Side-chain swaps in a minibinder against RimM

The target was ribosome maturation factor RimM from Hydrogenothermaceae.

Target sequence: MKREDMVVAGKLHSTHGVKGNLKLELFHEKIRLPNIVYVEDEETKKLVPLEIEFIDRVKKLIKFKGYDTPEKAKEISQKLIYIPQENLPKLNKDEYYIFQIEGCEIVFKDKIVGKVEKVDDRLPQVYLIIKCKDDKIRYLPFINQFVKTVDVENKKIIITPPEGWFSL

Starting minibinder sequence: GDEEFEFVIRDEDGPEHYYVRKPPDTPRSRLFREFRRRVRRRARDLSPTAILKIAAEVFKRYGNRLPLEELVEKAMEIVERVRRRR

Modelled complex:
């Protein structure tokens, strides 16, 4: 399985204790890891599977099968954790994972006009925070009227913003 | 971290989810945008981000209870406090 089919979900940090636990950073607090995750082998540059023995989300610790000592666990410390996109829950129409939206190119009238820098999900509206080619940051409500197409495969979002939006 | 992903998670009553919805425009969405526009017009000295944060907080607390004009005045009370602390 190649990197184009993977999402970076977190990072392993230093070892913890004597049983092979590693400190775990999830890149978002609510990420739910599948039973098998992947790390890069430094020599081959290929992603290799690791099976989770247990995870403690409160203490932010993870233990992998076969990594039963600090010395063994150190072999995978400081590595990024990848998960296959196919292991993510399927979403309904007009629902998108935030990682799918962030980094997308913004297209208006068939021209690339910016890139999604961040998604702001605070009530009462979700906003796209867009870094435009003029180096200005603009906020666009993430609603059907202003966001016509979200093409997650090609990382492009077609917008129909309100009049005067680019003058902001 | 060496690479940061920002996931937004909406956890209702089931498994945790790392996604957002793209809803149709609604009367409530239009009300919020008009409310924010009016606050911004009276508080151009504050950044658009600050205005958005103030408007969002006021709308969360009072948006179902107050008419538009009173919502704006509630937001302006916060704007005046921010102004006095600058």
């Amino acid at each position: 399985m190649k990197r184009e089919d993977m999402v970076v979900a977190g990072k392993l940090h230093s070892t913890h204790g004597v049983k092979g636990n590693l400190k775990l950073e999830l890149f978002h607090e609510k990420i739910r890891l599948p039973n098998i995750v992947y790390v890069e082998d430094e020599e081959t540059k290929k992603l290799v599977p690791l099976e989770i023995e247990f995870i403690d989300r409160v203490k932010k610790l993870i233990k992998f099968k076969g990594y039963d000592t600090p010395e063994k666990a150190k072999e995978i410390s400081q590595k990024l954790i990848y998960i296959p996109q196919e292991n993510l829950p399927k979403l309904n129409k007009d629902e998108y994972y935030i990682f799918q939206i962030e980094g997308c190119e913004i297209v208006f009238k068939d021209k690339i006009v910016g890139k999604v820098e961040k998604v702001d999900d605070r009530l009462p509206q979700v906003y796209l925070i867009i870094k435009c080619k003029d180096d200005k940051i603009r906020y666009l409500p993430f609603i059907n009227q202003f966001v016509k197409t979200v093409d997650v495969e090609n990382k492009k979002i077609i917008i129909t913003p309100p009049e005067g939006w680019f003058s902001l | 971290g060496d690479e940061e992903f920002e996931f937004v998670i909406r956890d209702e009553d089931g498994p945790e989810h790392y996604y957002v919805r793209k809803p149709p425009d609604t009367p409530r969405s239009r009300l919020f945008r008009e409310f924010r526009r009016r606050v911004r017009r009276r508080a151009r000295d504050l950044s658009p981000t600050a205005i958005l944060k103030i408007a969002a907080e006021v709308f969360k607390r009072y948006g179902n209870r107050l008419p538009l004009e009173e919502l704006v005045e509630k937001a302006m009370e916060i704007v005046e406090r921010v102004r006095r602390r600058r």

All structures and binding effects described here were predicted by computation rather than measured in a laboratory.

1. Swapping the binder's Arg37 to Met and Leu52 to Met gave a predicted gain in affinity. The starting design had no reliable bound position. In the variant, Met37 in helix 2 rested on the target's Leu168, and Met52 in helix 3 on its Tyr127 and Tyr139. Flexible, nonpolar methionine suits such partners, although neither swap could be credited alone. This variant became the parent sequence, the running best on which further swaps were made.

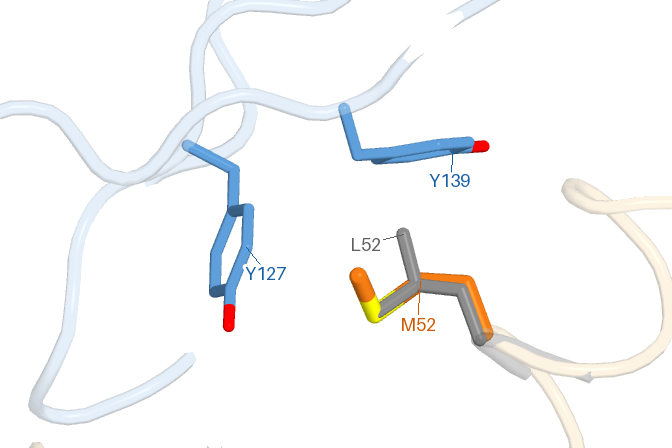
Leu52 to Met beside the target's Tyr127 and Tyr139, with the old side chain gray, the new one orange and target residues blue. Only one of the repeated predictions is pictured each time, with dashes for its possible hydrogen bonds; only those that persist from model to model count as bonds in the text.

2. Glu16 to His left predicted affinity essentially unchanged. This loop glutamate had only grazed the target's Ile98, and histidine found no lasting partner. Elsewhere, the binder's Arg33 gained a hydrogen bond to the target's Gln125, while its Tyr18 lost contact with the target's His28. The parent sequence was kept.

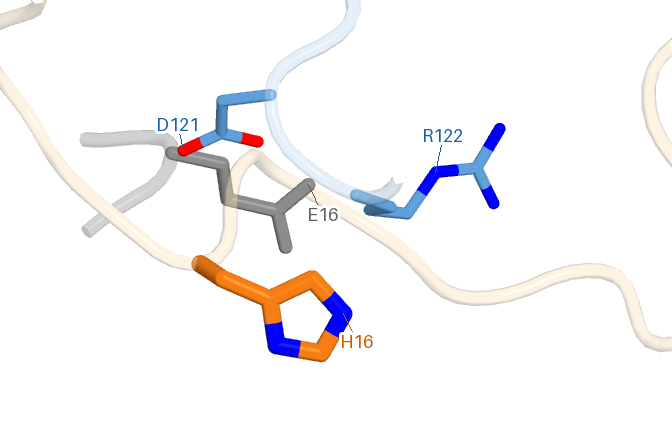
Glu16 to His, shown with the target's Asp121 and Arg122.

3. Glu16 to Met also made little predicted difference. Methionine made no persistent contact in place of the faint one with the target's Ile98, so its nonpolar surface apparently went unused. The swap was dropped.

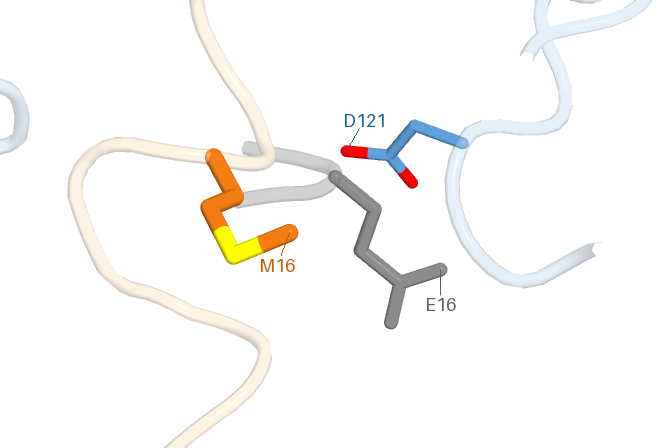
Glu16 to Met near the target's Asp121.

4. Tyr18 to Pro was predicted to stabilize the complex. The loop tyrosine had lain against the target's Phe27, His28, Ile31, Leu88 and Tyr97. Proline gave up this packing but preserved the backbone hydrogen bond with the target's Ile98. Its ring restricts backbone rotation and may have held the loop in a shape suited to that bond. Pro18 entered the parent sequence.

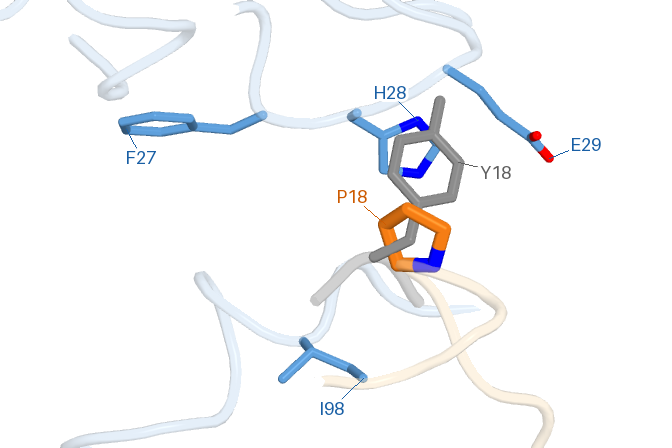
Tyr18 to Pro among the target's Phe27, His28, Glu29 and Ile98.

5. Asp25 to Leu, together with Phe32 to Leu, caused a large predicted loss. The loop residue Asp25 had touched the target's Ile143, and Phe32 in helix 2 had packed against its Pro124 and Tyr127. The variant could no longer be placed reliably on the target and was discarded. Leucine lacks the flat aromatic face that suits proline and tyrosine rings, but either swap could have been responsible.

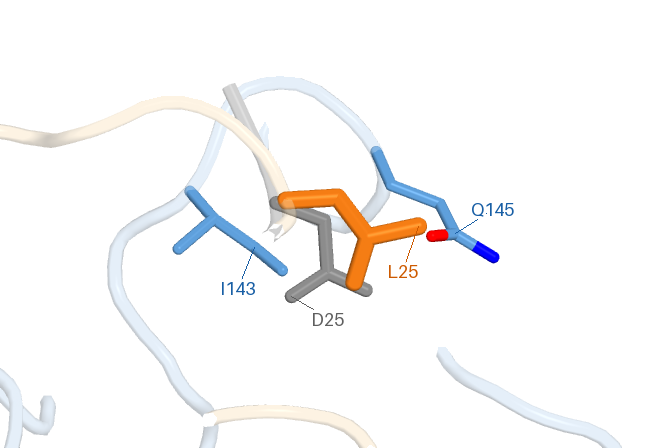
Asp25 to Leu, shown with the target's Ile143 and Gln145.

6. With Glu16 to His and Thr49 to Glu, predicted affinity increased. Glu16 had been brushing the target's Asp121, whereas His16 hydrogen-bonded to both Asp121 and Arg122 and leaned on the latter. In helix 3, Thr49 had skimmed the target's Tyr139, and Glu49 only skimmed Ile137 and Tyr139. Removing a negative charge beside an aspartate plausibly helped. However, His16 alone had been neutral in variant 2, before Pro18 was present, so the credit remained uncertain. Both swaps were carried forward.

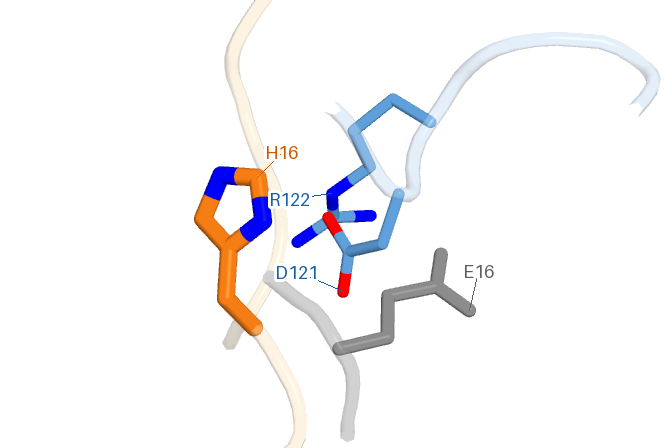
Glu16 to His beside the target's Asp121 and Arg122.

7. The variant combining Val20 to Arg, Phe32 to Leu and Ala56 to Ile was expected to be a much weaker binder, and it had no dependable bound position. Val20 in strand 1 had paired its backbone with the target's Tyr96 and nestled against Ile98, Val126 and Phe142, a poor setting for a long, charged arginine. Ala56 in helix 3 had lain at the edge of the target's Leu123 and Pro124, where isoleucine may have been too bulky. Leu32 again replaced the ring that met the target's Pro124 and Tyr127, making it suspect without isolating its effect. None of these swaps was kept.

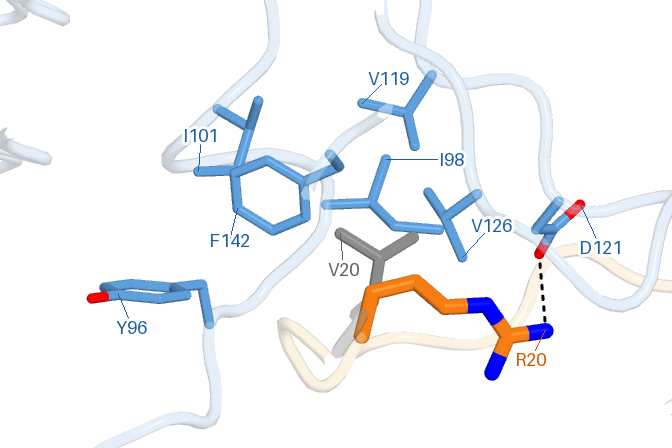
Val20 to Arg among the target's Tyr96, Ile98, Val126 and Phe142.

8. Lys22 to Thr was predicted to destabilize the complex. This loop lysine had formed a salt bridge with the target's Asp94, hydrogen-bonded to Asn144 and the backbone of Val147, and packed along Tyr96, Phe142, Ile143, Val147 and Val150. Threonine retained only the backbone bond with Asp94 and the contact with Phe142, and the binder's His16 also lost its bond to the target's Arg122. The site evidently used both lysine's long hydrocarbon stem and its charged tip, and Lys22 stayed.

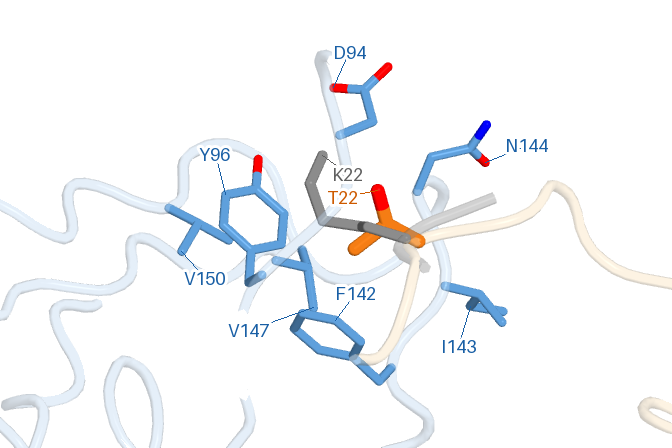
Lys22 to Thr, shown with the target's Asp94, Tyr96, Phe142, Asn144 and Val147.

9. Lys60 to Arg was neutral for predicted affinity. Neither side chain at this helix 3 position held a contact with the target, and the charge was conserved. A new contact between the binder's Pro18 and the target's Val7 brought no evident benefit, so the parent sequence stood.

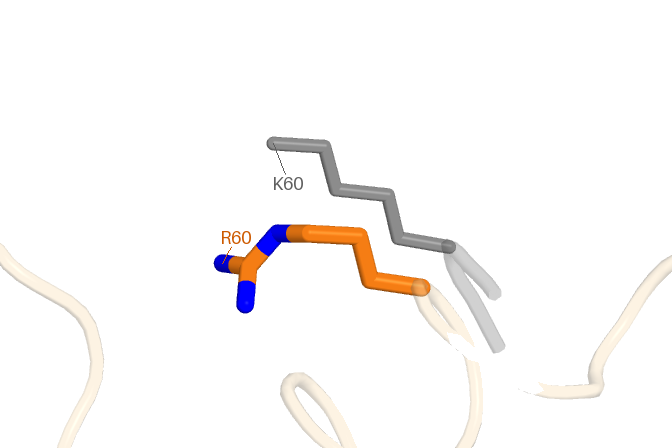
Lys60 to Arg, with no target residue close enough to be drawn.

10. Predicted affinity decreased when Arg40 was swapped to Gln. From helix 2, arginine had packed against the target's Leu168, which the shorter glutamine scarcely reached. The binder's Arg33 also lost contact with the target's Pro141. Arginine's length seemed useful in this background, and it was retained.

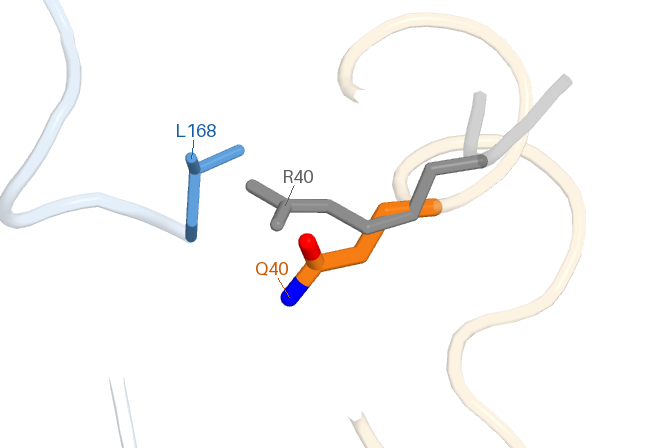
Arg40 to Gln beside the target's Leu168.

11. Tyr19 to Trp with Phe59 to Tyr produced a predicted loss. In strand 1, Trp19 kept tyrosine's contacts with the target's His28, Glu95 and Tyr97, and added packing on Leu91 and a hydrogen bond to the backbone of Phe27. In helix 3, Tyr59 met the target's Pro124 as phenylalanine had. These contacts did not explain the loss, and both swaps were set aside.

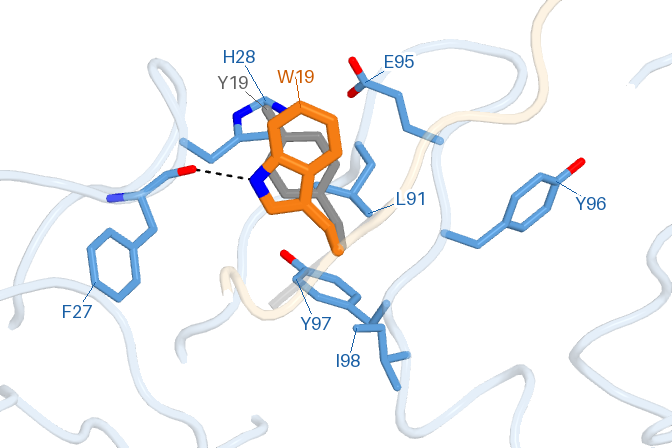
Tyr19 to Trp, shown with the target's Phe27, His28, Leu91, Glu95 and Tyr97.

12. Reverting Pro18 to Tyr gave a binder expected to be weaker. Both residues touched the target's Phe27 and made the backbone bond with Ile98. Tyrosine also reached the target's His28, but the binder's His16 lost its hydrogen bond to the target's Arg122. As in variant 4, loop shape appeared to matter more than extra packing, and proline remained.

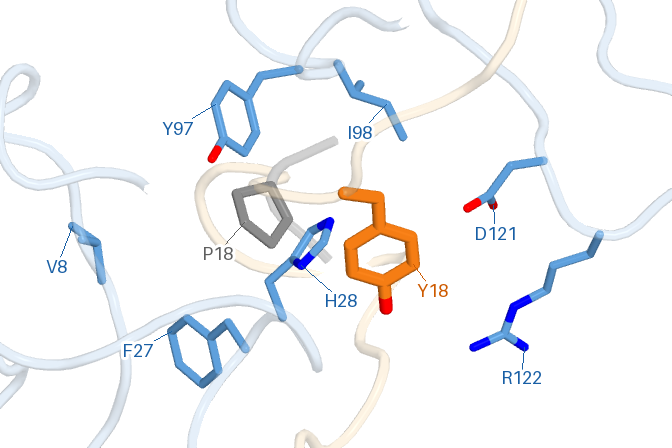
Pro18 to Tyr near the target's Phe27, His28, Ile98 and Arg122.

13. His17 to Gly, Pro23 to Thr and Met37 to Val together were predicted to stabilize the complex. His17 had packed on the target's Phe27, whereas glycine only brushed Phe27 and Val8. Pro23 had touched the target's Ile143 and made a backbone bond with Asn144. Thr23 instead hydrogen-bonded to the target's Gln125 and the backbone of Val126, and paired its own backbone with Phe142. Val37 still met the target's Leu168.

Threonine offers a hydroxyl and a backbone NH that proline lacks, though the swaps were not separated here. The gain came although the binder's His16 lost its bond to the target's Arg122, and its Lys22 lost contact with the target's Tyr96 and Val150. All three swaps joined the parent sequence.

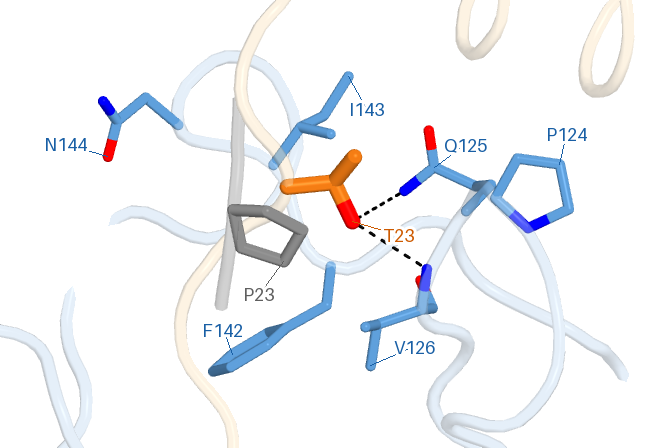
Pro23 to Thr beside the target's Gln125, Val126, Phe142, Ile143 and Asn144.

14. Arg40 to Gln, repeated in the new parent sequence, had no clear effect on predicted affinity. Glutamine again barely reached the target's Leu168, and the binder's Val37 lost its contact there too. The contacts did not explain the difference from variant 10, but the value of arginine apparently depended on the surrounding sequence. Arg40 was left in place.

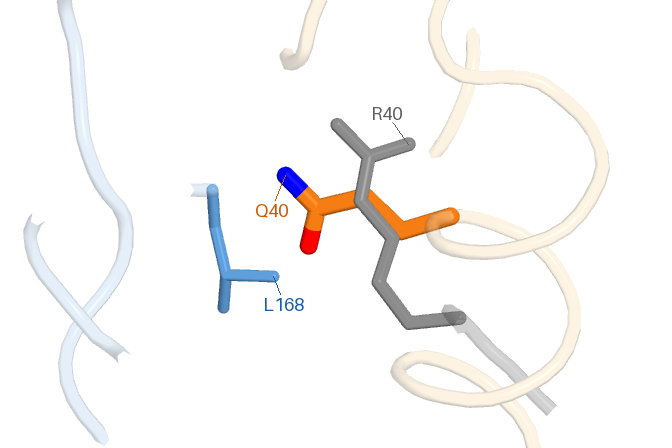
Arg40 to Gln, shown with the target's Leu168.

15. Asp25 to Glu yielded a predicted gain. Aspartate had been only grazing the target's Gln145, whereas glutamate packed against its Ile143. The additional methylene probably let this loop residue reach the nonpolar surface while keeping its charge. Glu25 was adopted.

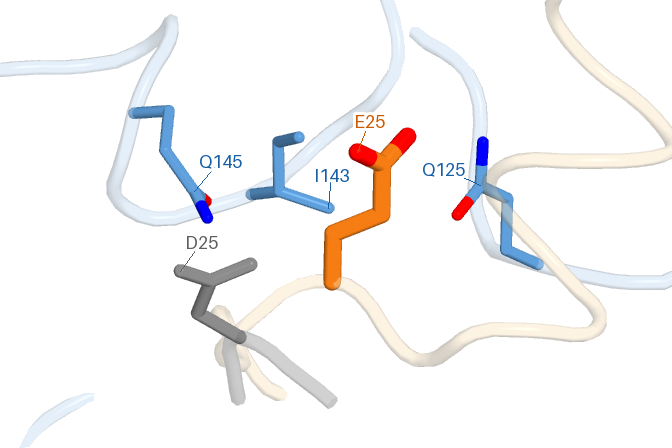
Asp25 to Glu among the target's Gln125, Ile143 and Gln145.

16. Swapping Tyr19 to Leu and Thr23 to Pro decreased predicted affinity. Leucine kept the contacts with the target's His28, Leu91 and Tyr97 but missed Glu95, while proline preserved the backbone bond with Asn144 that threonine had by then been making. The binder shifted on the target, its Pro18 leaving the target's Tyr97 and its Lys22 regaining the target's Tyr96 and Val150. Either swap might have moved it, and neither was kept.

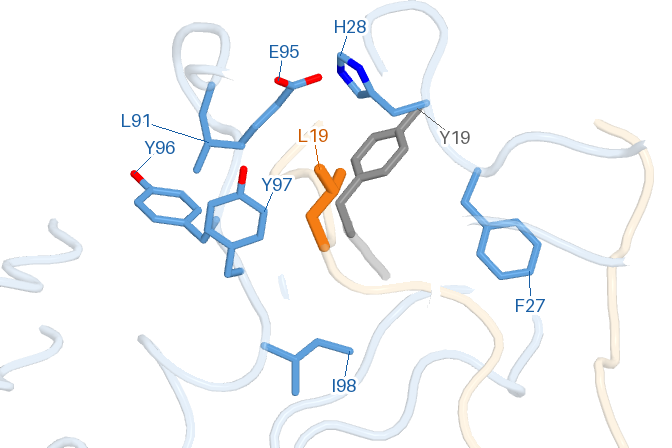
Tyr19 to Leu beside the target's His28, Leu91, Glu95 and Tyr97.

17. Thr23 to Pro alone was also expected to make a weaker binder, so the previous loss need not have come from Leu19. Proline kept the backbone bond with the target's Asn144 and added packing on Ile143, while the binder's Lys22 again reached the target's Tyr96 and Val150. The contacts therefore did not account for the loss, though proline may have constrained this loop unfavorably. The result supported a role for Thr23 in variant 13, and threonine stayed.

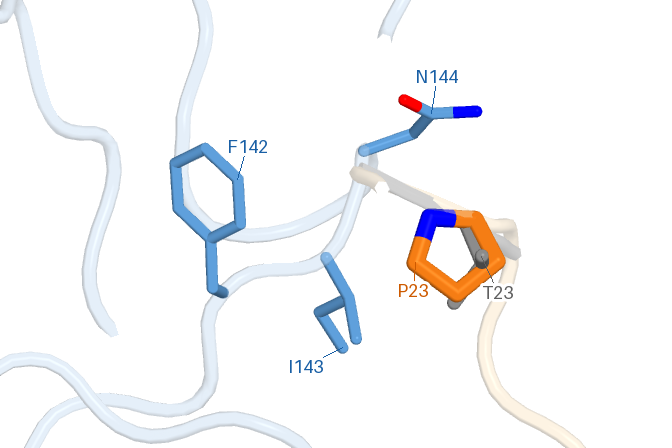
Thr23 to Pro near the target's Phe142, Ile143 and Asn144.

The best design was variant 15, which had a confidently modelled interface and was expected to be a far stronger binder than the start. It carried His16, Gly17, Pro18, Thr23, Glu25, Val37, Glu49 and Met52.

Final sequence: GDEEFEFVIRDEDGPHGPYVRKTPETPRSRLFREFRVRVRRRARDLSPEAIMKIAAEVFKRYGNRLPLEELVEKAMEIVERVRRRR

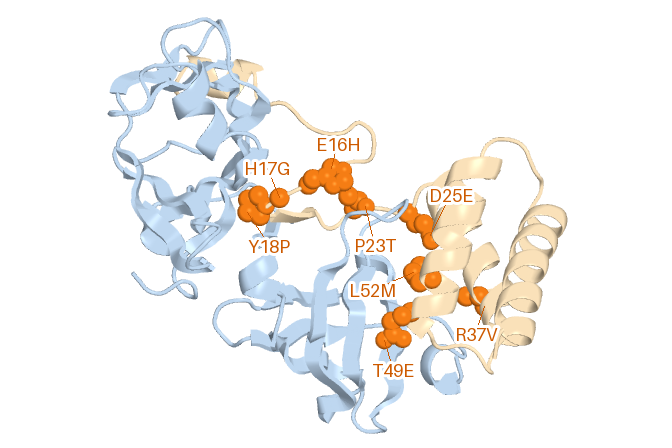
The whole final complex, with the target pale blue, the binder pale orange and side chains that differ from the start as orange spheres.

Against RimM, the predictions favored a binder whose strand 1 and flanking loops made backbone hydrogen bonds from positions 18, 20, 22 and 23 to the target's Ile98, Tyr96, Asp94 and Asn144, respectively. Single swaps supported rigid proline at 18, long, positively charged lysine at 22, threonine over proline at 23 and glutamate over aspartate at 25. Less directly, the models favored tyrosine at 19, against the target's His28 and Tyr97, and a compact nonpolar residue at 20, against its Ile98, Val119, Val126 and Phe142. The binder's Arg21 added a salt bridge to the target's Glu95.

From the helices, the favored design presented Phe32, Met52 and Phe59 to the target's patch of Leu123, Pro124, Tyr127 and Tyr139, and Val37 and Arg40 to its Leu168. The predictions argued against shortening Lys22 to threonine, restoring Tyr18 or Pro23 and, from combined swaps only, placing a charge at 20 or removing the ring at 32. Extra contacts alone were a poor guide to predicted affinity.